Editing a nanobody against a Burkholderia HrpB1/HrpK protein

The target is a type III secretion system HrpB1/HrpK family protein from Burkholderia.

Target sequence: MTDPSTIHDAWQAARQQGREAEAEALLQQLHAEAPASRESLTLRLCACIERGDYLDALHLASSAEGERFPELKALALYFLDDPLWRGIAQGLADDANPHVAMAMRKLLEEAPAGA

Starting nanobody, numbered sequentially rather than by an antibody scheme: QVQLVESGGGLVQPGGSLRLSCAASGFTRSQRLLYTMGWFRQAPGQGLEAVAAIISLDGSTYYADSVKGRFTISRDNSKNTLYLQMNSLRAEDTAVYYCAAGFLLSSVKPENFDYWGQGTLVTVSS

All structures and outcomes here are computed predictions, unconfirmed by experiment.

The starting nanobody serves as the parent, the best design so far. Its I55 has no steady contact, while its N112, in CDR3, hydrogen-bonds to target D9 and Q16 and rests against Q12. Is binding worse or better with I55S and N112Y?

Prediction: Neither; about unchanged, so the parent stays. Y112 keeps those partners and adds target H8, while binder L57, S60 and N77 also gain contacts. More contacts need not mean a better design.

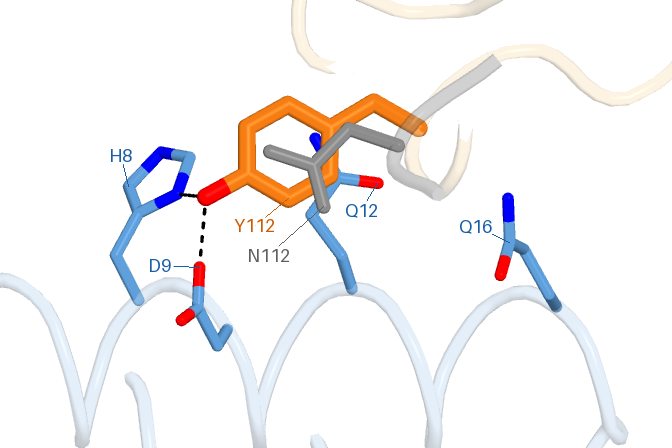
N112Y beside target H8, D9, Q12 and Q16, with the old side chain gray, the new orange and target residues blue. Here and below, any dashes link polar atoms that lie close in one sampled model; the discussion ignores those that don't recur across predictions.

Binder D58, in CDR2, lies against target H99, and L104, in CDR3, against target L43 and C46. Rate D58G with L104A: helps, hurts, or neutral?

Prediction: Hurts greatly. G58 only grazes the target, A104 has no steady contact, and binder Y35 and N112 lose hydrogen bonds. Alanine is probably too short to replace leucine's hydrophobic packing, though neither edit is isolated.

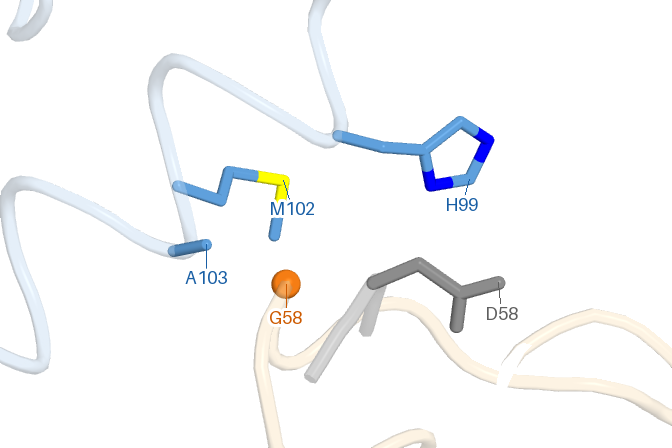
D58G beside target H99, M102 and A103.

Binder S30, in CDR1, sits against target I49 and F79, and D58 against target H99. Could you tell me whether S30G with D58G improves affinity?

Prediction: No, expected affinity drops sharply. The variant has no reliable placement on the target. Glycines may leave both loops too flexible.

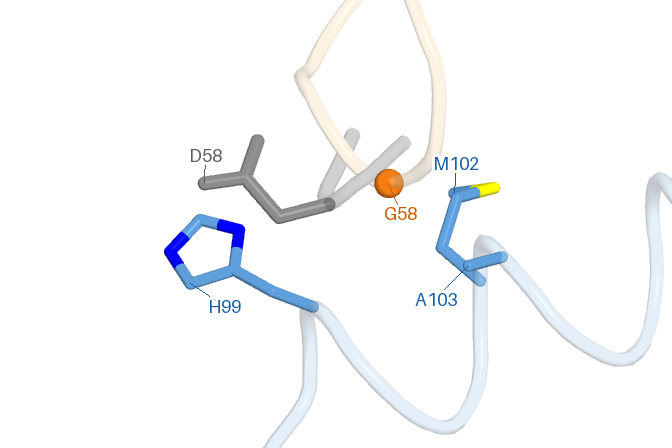
D58G near target H99, M102 and A103.

Binder R29, in CDR1, lies along target Y78 and F79 and forms a salt bridge with D81. Binder F103, in CDR3, nestles among target W11, R15, C46, A47 and E50. Is binding worse or better with R29T and F103W?

Prediction: Far worse. No dependable complex emerges. Threonine lacks arginine's reach and charge, and tryptophan may crowd its site.

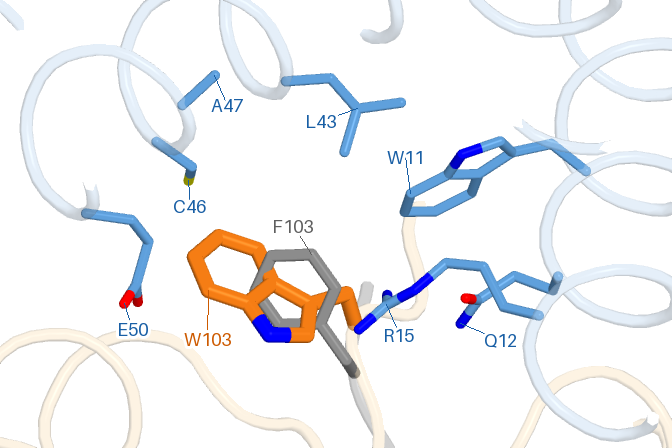
F103W among target W11, R15, C46, A47 and E50.

Binder F103 occupies that same site between helices, and S106 hydrogen-bonds to target H8. Do F103Y and S106Y help, hurt, or make no difference?

Prediction: They hurt. Y103 still meets target W11 and C46 but loses R15, A47 and E50, while Y106 lies against target S5, H8 and E39. The added hydroxyl at 103 may displace the ring.

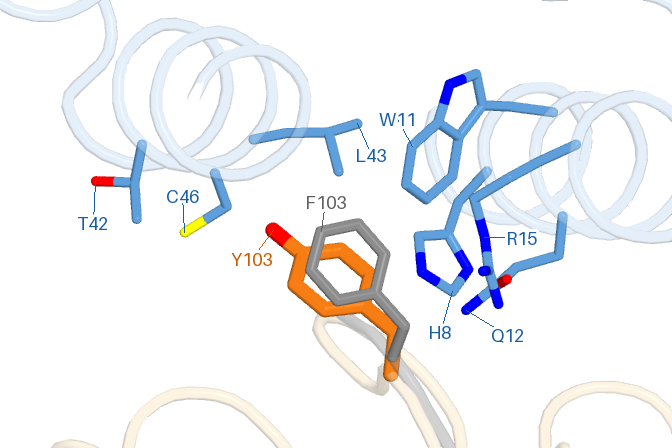
F103Y among target W11, Q12, R15 and C46.

Binder V108 has no steady contact, while N112 meets target D9, Q12 and Q16. Would you say whether V108G with N112G improves affinity?

Prediction: No, modelled affinity drops. G112 only brushes target Q12 and Q16, and G108 finds no partner. Lost hydrogen bonds and a looser CDR3 are plausible causes.

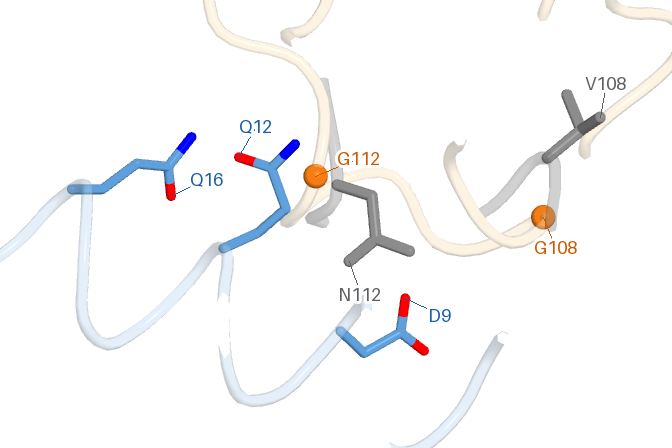
N112G and V108G with target D9, Q12 and Q16.

Binder D58 touches target H99, and N112 bonds to target D9 and Q16. Is binding worse or better with D58T and N112G?

Prediction: Worse. T58 preserves the contact with target H99, while G112 again makes only glancing contact. Glycine at 112, shared with the previous variant, is the likelier cause.

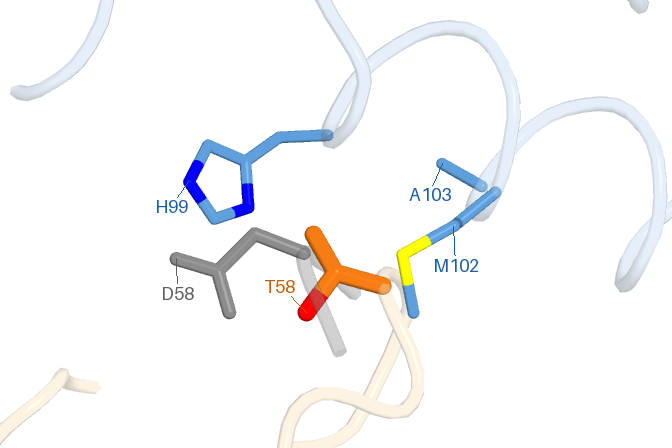
D58T beside target H99, M102 and A103.

Binder S56 grazes target K106, and E111 bonds through its backbone to target Q16. Rate S56T with E111R: helps, hurts, or neutral?

Prediction: Neutral, and the parent stays. T56 has no steady contact, and R111 keeps the backbone bond. Reversing the charge is probably tolerated because that bond needs no particular side chain.

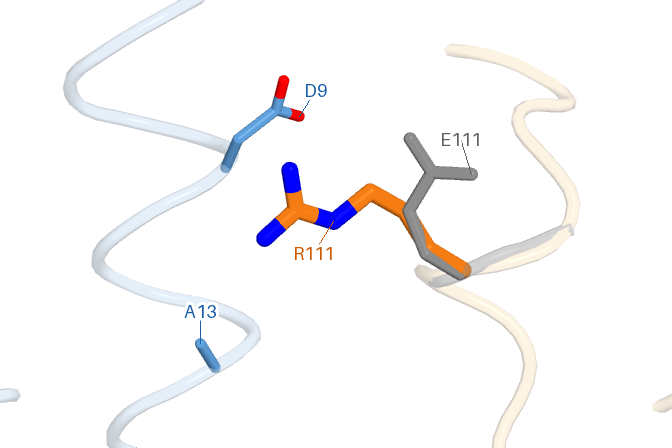
E111R near target D9 and A13.

Binder R29 forms a salt bridge with target D81. Binder D114, in CDR3, forms one with target R15 and hydrogen-bonds to Q16. Could you tell me whether R29F with D114S improves affinity?

Prediction: No, computed affinity falls steeply. The variant cannot be placed with confidence. Each edit removes a charge that complemented the target, which may explain the loss.

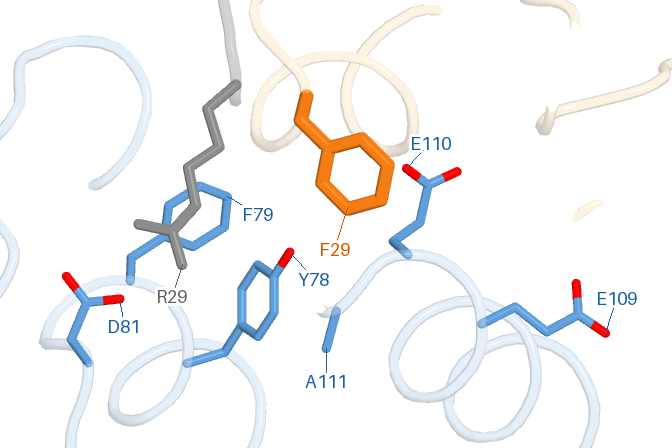
R29F, laid onto the parent's pose, near target Y78, F79 and D81.

Binder I55 has no steady partner, and N112 touches target D9, Q12 and Q16. Is binding worse or better with I55S and N112S?

Prediction: Neither; about the same, so the parent stays. S112 retains only target Q12, while binder L57, S60 and N77 gain contacts. Either those gains compensate, or the hydrogen bonds at 112 matter less than avoiding glycine's flexibility.

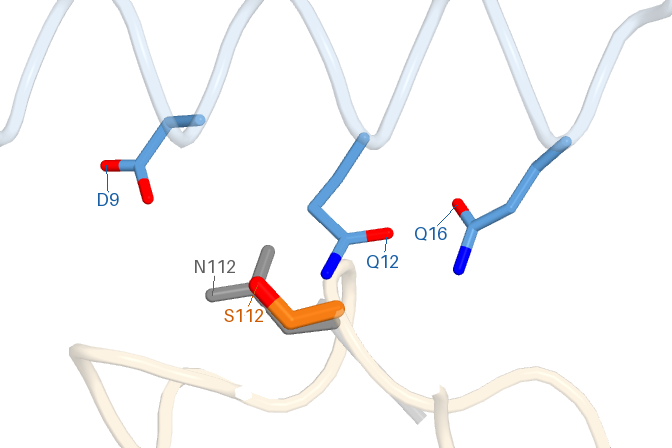
N112S beside target D9, Q12 and Q16.

In the binder's CDR1, S30 touches target I49 and F79, and R32 forms a salt bridge with target E110. Do S30V and R32K help, hurt, or make no difference?

Prediction: They hurt. V30 keeps the same neighbours, but K32 scarcely reaches target E110. Lysine's shorter reach may be responsible, although valine could contribute.

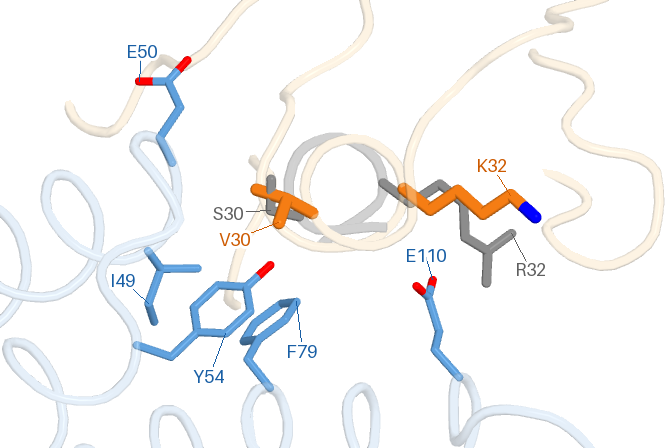
S30V and R32K with target I49, F79 and E110.

Binder R29 engages target Y78, F79 and D81, and the backbone of E111 bonds to target Q16. Would you say whether R29I with E111S improves affinity?

Prediction: No, expected affinity drops greatly. No trustworthy arrangement results. Since position 111 tolerates another replacement, suspicion falls on losing R29.

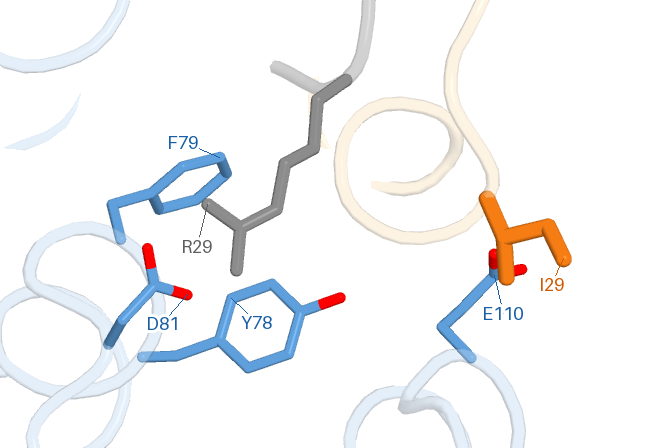
R29I, laid onto the parent's pose, near target Y78, F79 and D81.

Binder L104 rests on target L43 and C46, and D114 pairs with target R15 and Q16. Is binding worse or better with L104I and D114Y?

Prediction: Much worse. The binder's position becomes uncertain. Tyrosine cannot keep the salt bridge, and isoleucine's different branching may fit poorly.

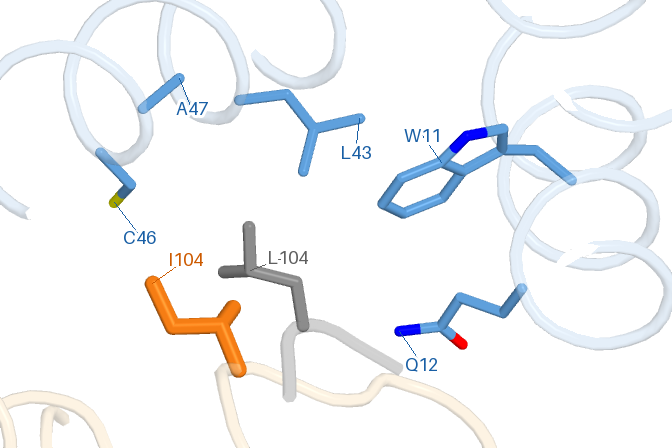
L104I among target W11, L43, C46 and A47.

Binder Y35, in CDR1, hydrogen-bonds to target E50, and L105, in CDR3, skims target H8 and Q12. Rate Y35L with L105N: helps, hurts, or neutral?

Prediction: Hurts greatly. There is no reliable complex to inspect. Leucine lacks tyrosine's hydroxyl, and asparagine may unsettle CDR3, but their effects cannot be separated.

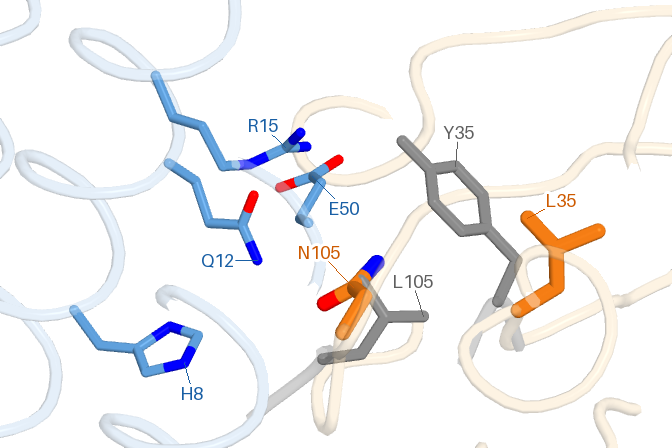
Y35L and L105N, laid onto the parent's pose, with target H8, Q12, R15 and E50.

Binder L33, in CDR1, tucks against target F79, K106 and L107, while D114 pairs with target R15. Could you tell me whether L33Y with D114Y improves affinity?

Prediction: No, modelled affinity falls sharply. The variant finds no convincing position. Tyrosine may be too bulky at 33, or the lost charge at 114 may be enough.

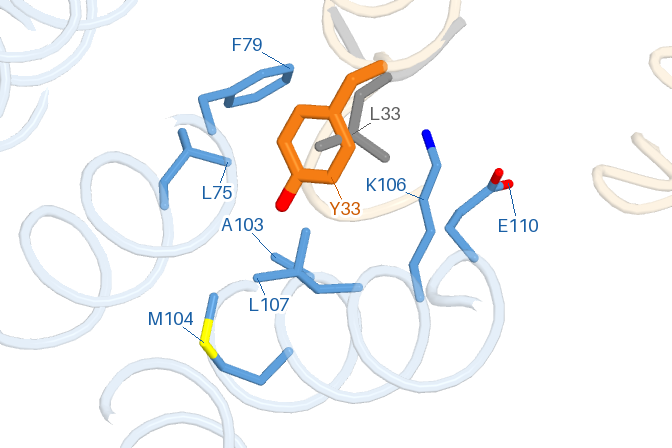
L33Y, laid onto the parent's pose, among target F79, K106, L107 and E110.

Binder L34, in CDR1, covers target C46 and I49, and S60, in CDR2, brushes target M102. Is binding worse or better with L34H and S60T?

Prediction: Far worse. The placement is unreliable. Polar histidine probably suits this hydrophobic patch poorly, though S60T is not ruled out.

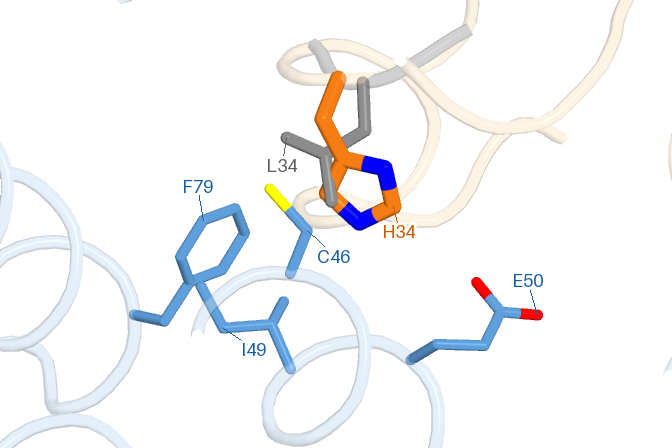
L34H beside target C46, I49, E50 and F79.

Binder S56 grazes target K106, and F103 lies among target W11, R15, C46, A47 and E50. Rate S56D with F103P: helps, hurts, or neutral?

Prediction: Helps, and this variant becomes the parent. D56 forms a salt bridge and a backbone hydrogen bond with target K106, while P103 only skims target E50. The binder shifts: its T36, L57 and Y62 gain target R15, A103 and Q16 respectively, and its Y35, K109 and E111 lose their bonds to target E50, D9 and Q16. The new charge pair, a loop reshaped by proline, or both may favor this arrangement.

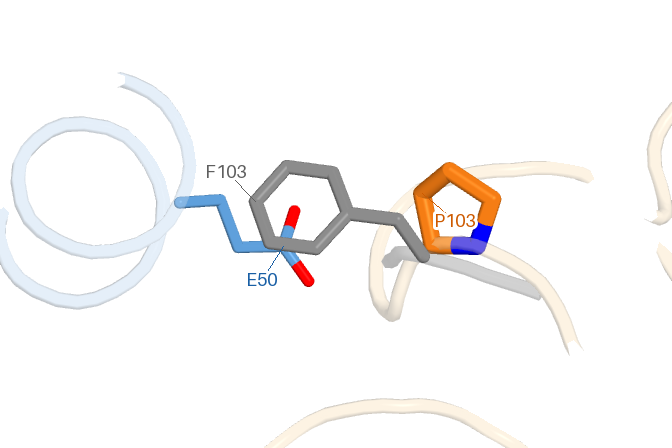
F103P near target E50, with the old binder laid onto the new pose.

In the new parent, D58 only brushes target H99 and M102. Its V108 lies against target R15 and Q16, bonding backbone to backbone with R15. Would you say whether D58G with V108F improves affinity?

Prediction: Yes, expected affinity improves, and both edits are kept. G58 and F108 retain the same partners. Binder L33 gains target Y78 and E110, while binder L105 loses target A47. The larger ring may cover target R15 and Q16 better. D58G also appears in much poorer variants, so its effect may depend on the pose, or its companion edits may decide the outcome.

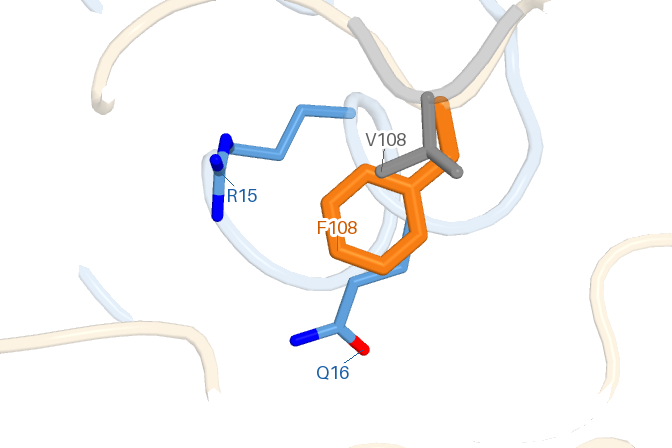
V108F beside target R15 and Q16.

The best design carries S56D, D58G, F103P and V108F. It is predicted to bind far better than the start, with moderate confidence in its interface.

Final sequence: QVQLVESGGGLVQPGGSLRLSCAASGFTRSQRLLYTMGWFRQAPGQGLEAVAAIIDLGGSTYYADSVKGRFTISRDNSKNTLYLQMNSLRAEDTAVYYCAAGPLLSSFKPENFDYWGQGTLVTVSS

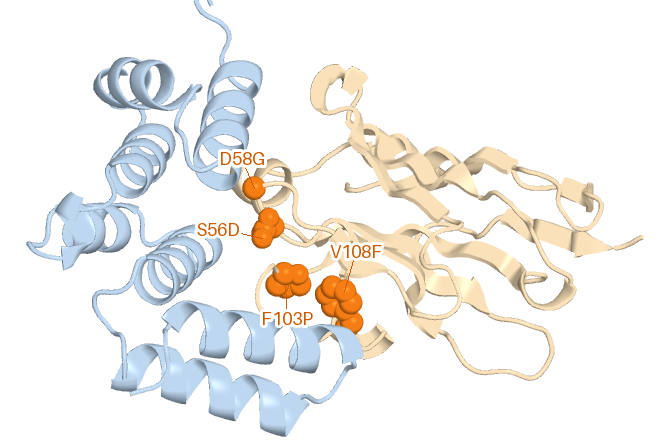
The whole final complex, target pale blue and binder pale orange, with side chains that differ from the start as orange spheres.

The predictions favor a CDR1 that combines long positive side chains with hydrophobic packing. Binder R29 and R32 pair with target D81 and E110, L33 meets target Y78 and F79, and L34 covers target C46 and I49. In CDR2, binder L57 supplies hydrophobic contact with target L75, A103 and K106. Aspartate at 56 is favored together with proline at 103, although its salt bridge is not among the best design's contacts.

In the shifted pose, the binder's CDR3 holds target R15 through the backbones of L104, S106 and F108. The predictions favor keeping leucines at 104 and 105 against target C46, W11 and L43, lysine at 109 beside target E20, and phenylalanine at 108 together with glycine at 58.

Judged in the starting pose, they disfavor variants that replace binder R29 or D114, shorten R32, put polar rings at 33 or 34, alter L104, enlarge F103 or place glycine at 112. Because every edit comes paired with another, these cautions remain inferences.